Shaping a minibinder against PqqD

The target is coenzyme PQQ synthesis protein D (PqqD) from Couchioplanes caeruleus. Its site combines strands, neighboring loops and part of a helix, where an 82-residue minibinder sits in the starting model. Every structure and binding outcome here is computed rather than measured.

Target sequence: MYPTSVPTALLDVRVRRIGGDFLLSRADRSYSLSDSAAFIWQQIDGRRDATEIAHRLAAEYEVATDAALADTLGVLHELTGLGLLGHAETQTGTGA

Starting binder: MSEIDKIAEEFERRLKEEGLNTALLEAYDYLMELKKKLSKEEFIKKEAELFYKMAKKLLKNGYTIEEVAKVLFNHYIDINEQ

Backbone model:
């Protein structure tokens, strides 16, 4: 995951709120998300890059942008490794 | 305009402006609150009405019928099989 990566949601990920917990499920596995991880997951729309999601996190939790970016990248990396996100790609091609 | 119509319009607004994850979660939260207030029979009728309108909004906004089926089936499971 890079600051310019654009994460995408998978349509077969289920969401539930159970006893105040935020759960994502895919196939037969469930994962409890922290409040900040749940917020990050909610920002994923296939258009926002990790930097934009991090700015939203920083505003929501009133934290420094660089700390929010580190947290955002860590969460996106973990969700990708769990198979809960689509493969992210750079928003632009390599023509820069 | 019915309350369900208003919720369906808000779902479409959120889908366009905030993304599918946020739009589905807000609809989920609405239906879970409604489920607490209504009899099972009344809830089923309201839930079906909203799902029908959400399906139409998703199709209007470029989702295929296969994608709509996946989204709404999972949404139904999340609400009804806790």
């Amino acid at each position: 995951m890079y600051p310019t990566s654009v994460p995408t949601a998978l349509l077969d990920v289920r969401v539930r709120r159970i006893g105040g917990d935020f759960l994502l499920s895919r196939a037969d596995r469930s994962y409890s998300l922290s409040d900040s991880a749940a917020f990050i997951w909610q920002q994923i729309d296939g258009r926002r890059d990790a930097t934009e999601i991090a700015h939203r996190l920083a505003a929501e939790y009133e934290v420094a942008t660089d700390a929010a970016l580190a947290d955002t990248l860590g969460v996106l990396h973990e969700l990708t490794g769990l198979g809960l996100l689509g493969h992210a790609e750079t928003q632009t091609g390599t023509g820069a | 305009m019915s309350e369900i119509d208003k919720i369906a319009e808000e779902f479409e607004r959120r889908l366009k402006e905030e993304g599918l994850n946020t739009a589905l979660l807000e609809a989920y939260d609405y239906l879970m609150e409604l489920k607490k207030k209504l009899s099972k029979e009344e809830f089923i009728k309201k839930e079906a009405e909203l799902f029908y309108k959400m399906a139409k909004k998703l199709l209007k906004n470029g989702y295929t019928i296969e994608e709509v089926a996946k989204v709404l089936f999972n949404h139904y499971i999340d609400i009804n099989e806790q």

The binder's second helix lies against target R16, R17, F22, W41 and Q42, while its fourth runs past target L11, R14 and V15. Each round makes one or two replacements in the current lead, the best binder so far.

1. Is K70L worth making in the binder? Probably, yes: binding is predicted to improve. On the fourth helix, lysine only grazes target L11, whereas leucine packs against it, a natural hydrophobic pairing. Binder H75 also gains contact with target R14 and a hydrogen bond to V15's backbone, while binder N74 loses its bond to L11's backbone. K70L joins the current lead.

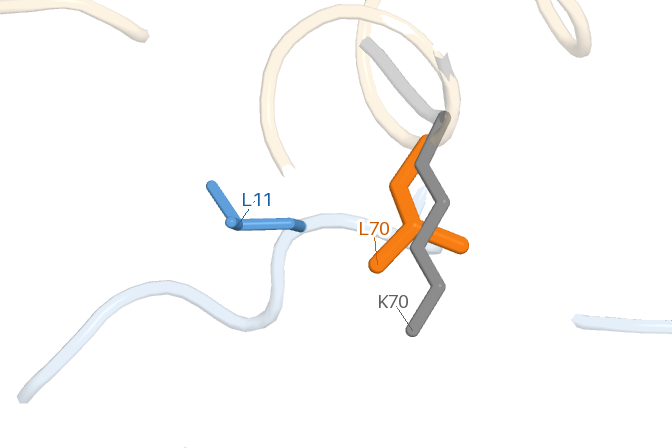
K70L beside target L11, with the old side chain in gray, the new one in orange and target residues in blue. Here and below, any dashes link polar atoms that lie close in one sampled model; only those that persist from model to model count as bonds in the text.

2. Would you expect G19L with L25F to help the binder engage the target? No, predicted engagement falls sharply. Loop residue G19 sits near target D45, and second-helix L25 nestles against target V15, R17, F22 and Q42. The variant cannot be placed reliably. Added bulk may crowd either spot, but neither replacement can be singled out.

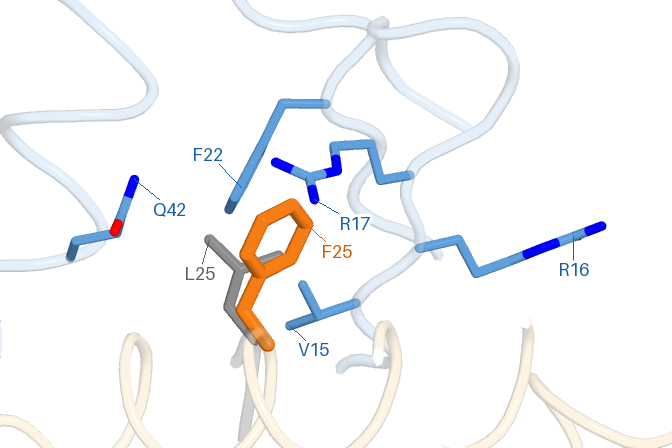
L25F with target V15, R16, R17, F22 and Q42.

3. Does the Y28W and E67R variant enhance binding? No, it is predicted to bind far worse. Binder Y28 rests on target R16 and R17, and fourth-helix E67 on target L11. Either the larger ring or the reversed charge could be responsible, and the modelled complex is too uncertain to say more.

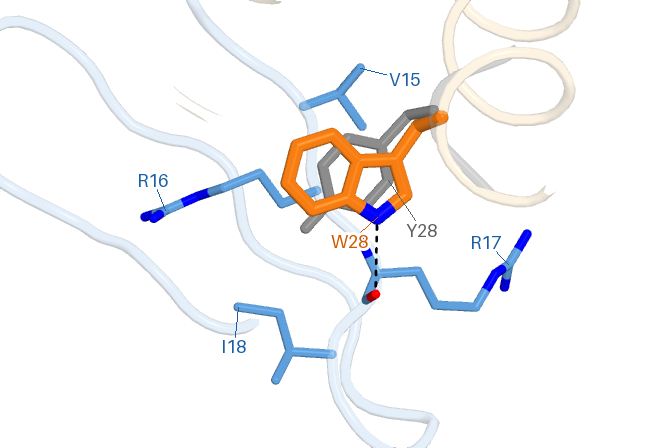
Y28W with target V15, R16, R17 and I18.

4. Would swapping the current lead for E18L with Y28R improve our hit? No, the prediction is a major setback, with no dependable binding arrangement. First-helix E18 hydrogen-bonds to target R48 through its backbone, which leucine could also do. Arginine at binder position 28 might be repelled by target R16 and R17, though its effect is not isolated.

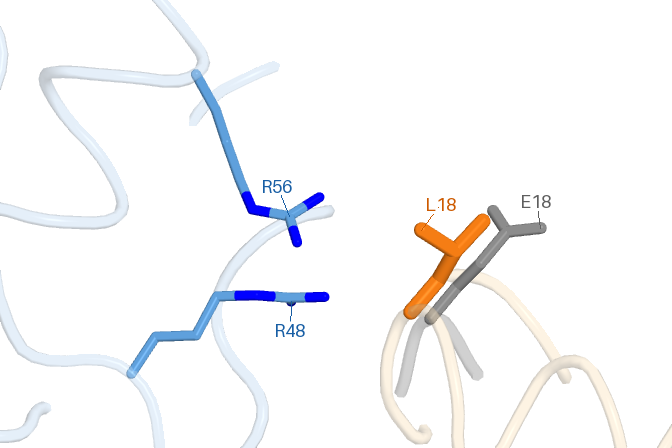
E18L near target R48 and R56.

5. Should N21I be avoided? Yes, predicted binding drops steeply. At the start of the second helix, binder N21 hydrogen-bonds to the backbone of target W41 and I44 and leans on W41 and Q42. The variant finds no convincing fit. Isoleucine's side chain cannot make those bonds, and perhaps its short, branched shape offers nothing in exchange.

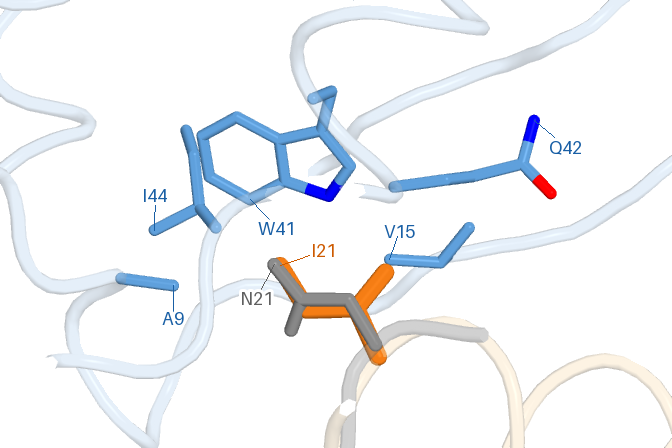
N21I among target A9, V15, W41, Q42 and I44.

6. Is L25H an improvement or a regression? A large regression in modelled binding. Binder leucine fits against target V15, R17, F22 and Q42, but with histidine the binder's position becomes uncertain. A flat, polar ring probably suits this largely hydrophobic patch poorly.

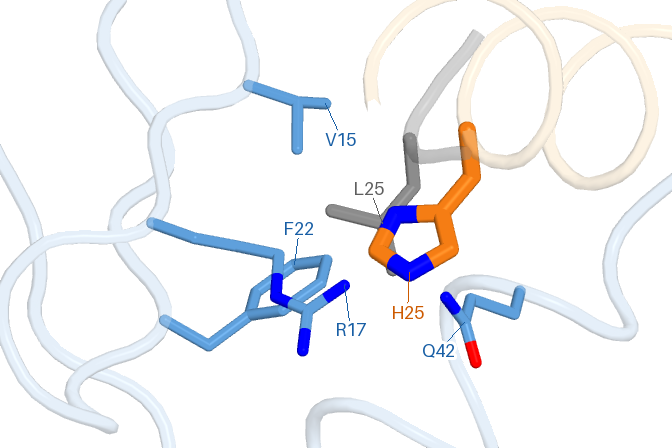
L25H against target V15, R17, F22 and Q42.

7. What about Y28Q with D29L: worth it? Probably not; binding is predicted to fall a long way, and no reliable complex emerges. The pair removes both the binder ring lying on target R16 and R17 and the neighboring salt bridge to R17. Either loss could matter.

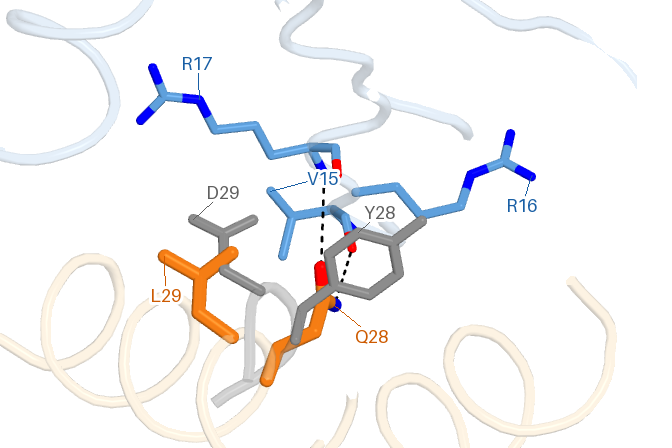
Y28Q and D29L near target V15, R16 and R17.

8. Would you expect L24E with L25S to help? No, the pair should badly hinder engagement, and the prediction yields no trustworthy placement. Binder L24 only brushes target V15, while L25 covers V15, R17, F22 and Q42. Adding a charge and shrinking a leucine plausibly strips this part of the second helix of its hydrophobic grip.

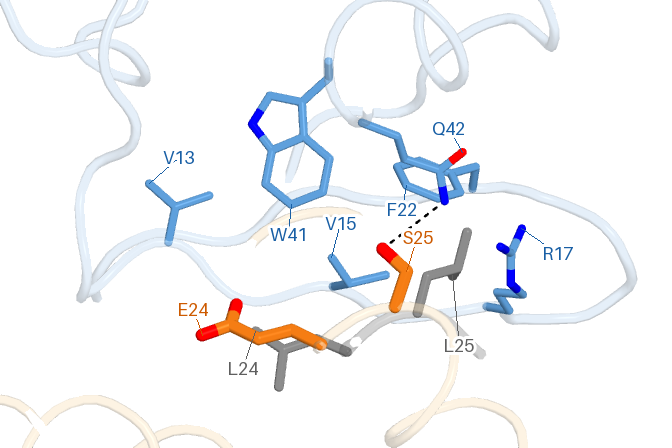
L24E and L25S near target V13, V15, R17, F22, W41 and Q42.

9. Does L20S with V71S enhance binding? No, computed binding is much weaker, with no clear docking position. Binder V71 packs against target L11, which binder L20 just reaches. Serines may leave that leucine poorly covered or loosen the binder's own fold.

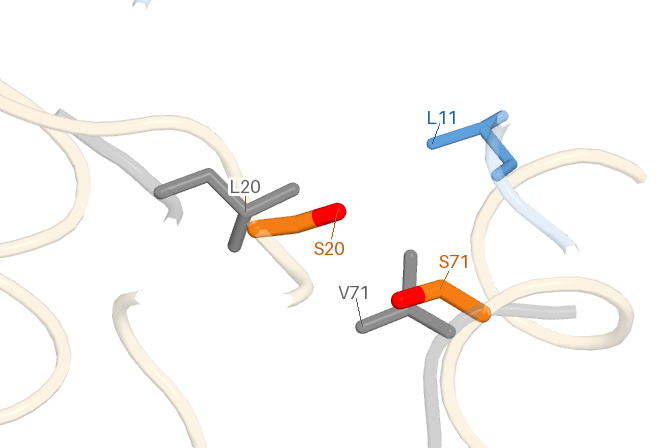
L20S and V71S around target L11.

10. Would swapping in N74M improve our hit? No, it is predicted to be a lateral change. Asparagine and methionine both lie against target R14 from the fourth helix, suggesting this contact does not need an amide. The current lead keeps N74.

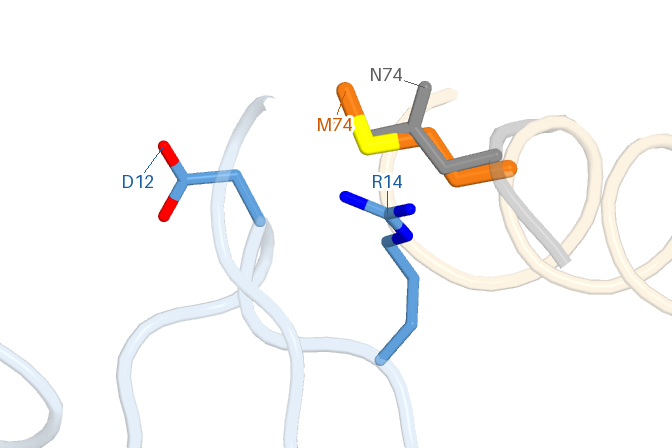
N74M near target D12 and R14.

11. Should H75W be avoided? No, it boosts predicted binding. Like histidine, tryptophan on the fourth helix packs against target R14 and V15 and hydrogen-bonds to V15's backbone. Its broader ring may cover the strand better while retaining an NH donor. Binder Y28 gains a bond to target R17's backbone, although binder D78 loses its packing on R14. H75W is carried forward.

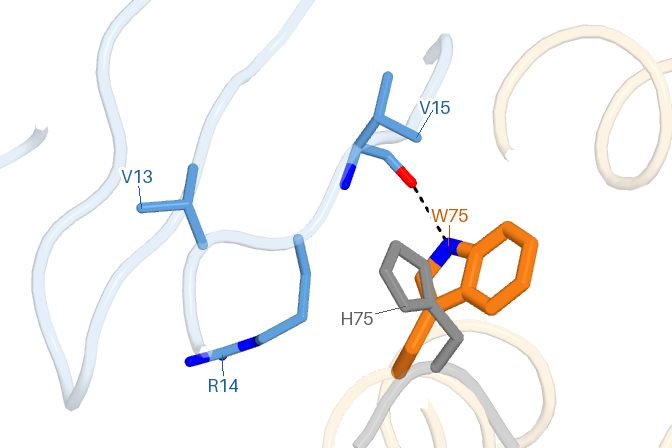
H75W beside target V13, R14 and V15.

12. Is T22S an improvement or a regression? Neither; it is predicted to perform on par. Binder T22 hydrogen-bonds to target Q42's backbone, whereas serine hardly reaches that residue. Possibly in compensation, binder E18 gains salt bridges to target R48 and R56, and binder D78 settles back against target R14. T22 stays.

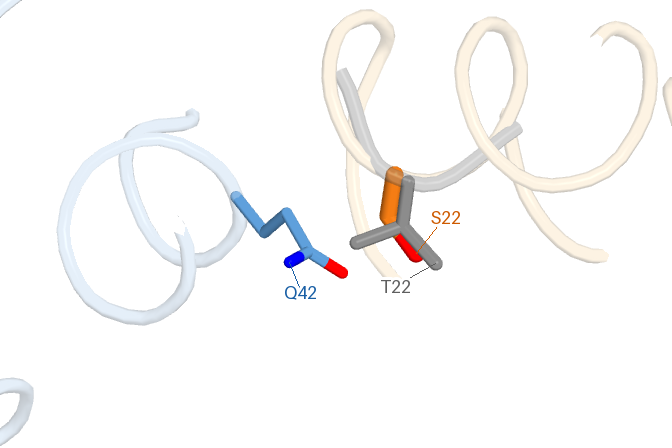
T22S next to target Q42.

13. Is L15F with Y28S worth trying? Probably not; a severe loss of binding is predicted, leaving the complex ill-defined. Binder L15, in the first helix, has no consistent target contact. Serine at 28 gives up the ring on target R16 and R17 and likely the bond to R17's backbone. That is a plausible cause, but phenylalanine might also disturb the fold.

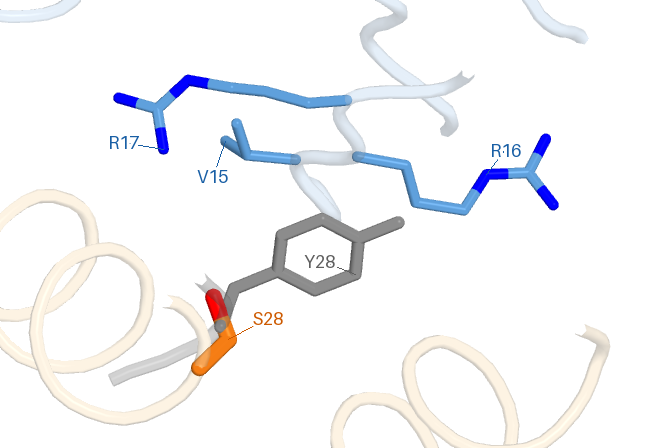
Y28S with target V15, R16 and R17.

14. Would you expect V71I to help? No, modelled engagement seems unaffected. Both binder side chains pack against target L11, and binder D78 regains its packing on target R14. The extra carbon apparently fits but adds little, so V71 remains.

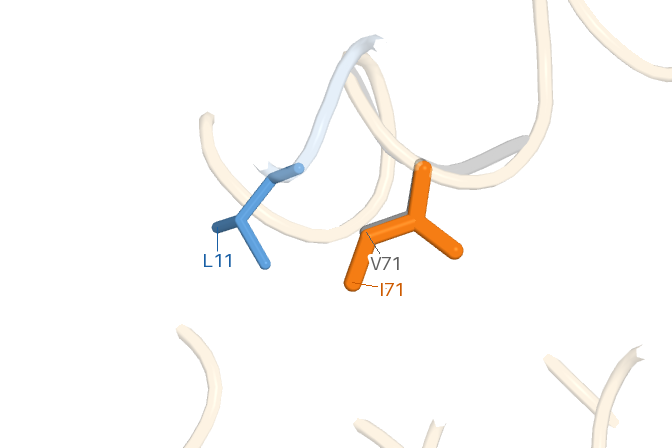
V71I against target L11.

15. Does G19S with N21W enhance binding? Yes, it greatly enhances predicted binding. Where binder glycine skimmed target D45, serine hydrogen-bonds to target Q42's backbone. Tryptophan trades asparagine's backbone bonds for packing against target A9, V13 and W41, perhaps reaching hydrophobic surface that isoleucine could not. Binder L24, Y63 and D78 gain packing on target V15, L11 and R14 respectively, while binder L25 loses it on Q42 and binder W75 on V15. Both replacements enter the current lead and share the credit.

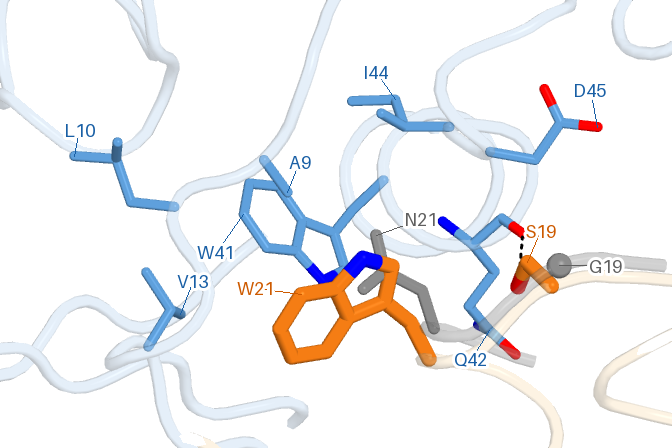
G19S and N21W among target A9, L10, V13, W41, Q42, I44 and D45.

16. Would swapping in D78F improve our hit? No, a big setback is predicted. Fourth-helix D78 packs against target R14 and R16 and forms a salt bridge with R14. Phenylalanine keeps the packing and reaches target S25, but the bridge disappears, as does binder N74's contact with R14. Charge pairing seems more valuable here than extra surface.

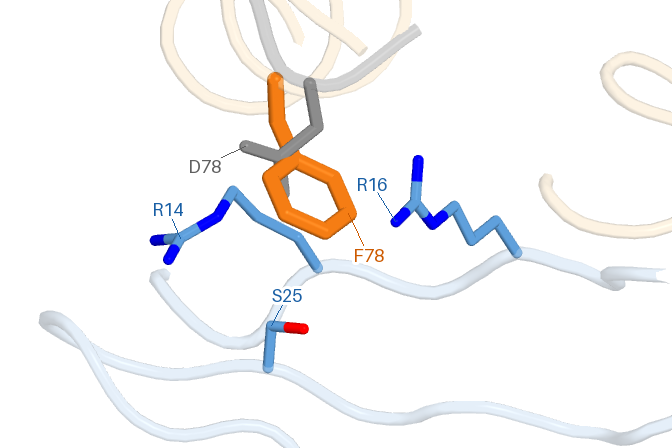
D78F with target R14, R16 and S25.

17. Should N74Q be avoided? Not necessarily; it is neutral in the prediction. Glutamine keeps the binder's packing on target R14 and adds a hydrogen bond to it, perhaps gaining little because water competes for the same groups. N74 is retained.

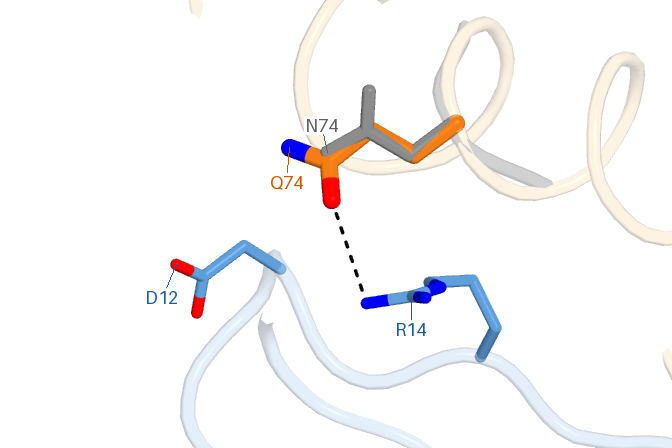
N74Q near target D12 and R14.

The best design overall comes from round 15 and carries G19S, N21W, K70L and H75W. It is predicted to bind far better than the starting binder, with a confidently modelled interface.

Final binder: MSEIDKIAEEFERRLKEESLWTALLEAYDYLMELKKKLSKEEFIKKEAELFYKMAKKLLKNGYTIEEVALVLFNWYIDINEQ

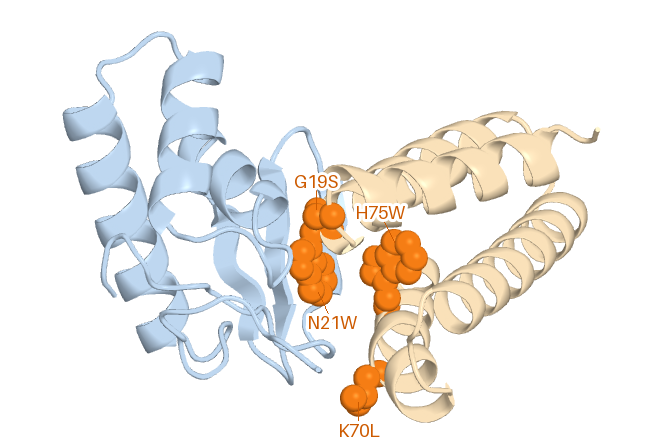
The final complex, with the target in pale blue, the binder in pale orange and side chains that differ from the start as orange spheres.

So what does PqqD want? The predictions favor hydrophobic cover for its nonpolar patches: binder L70 and V71 on target L11, binder L25 on target F22 and R17, and binder W21 on target A9, V13 and W41, alongside binder S19 bonding to Q42's backbone.

Along the target's arginine-rich strand, they favor hydrogen-bonding rings and acids. Binder W75 and Y28 lie against the arginines and bond to the strand's backbone, while binder D78 and D29 pair with target R14 and R17. There is some freedom at binder position 22 (threonine or serine), 71 (valine or isoleucine) and 74 (asparagine, methionine or glutamine).

The clearest things to avoid, by these predictions, are isoleucine at binder position 21, histidine at 25 and trading the acid at 78 for phenylalanine. Keeping Y28 also looks prudent: every variant without it fares far worse, though each carries a second replacement.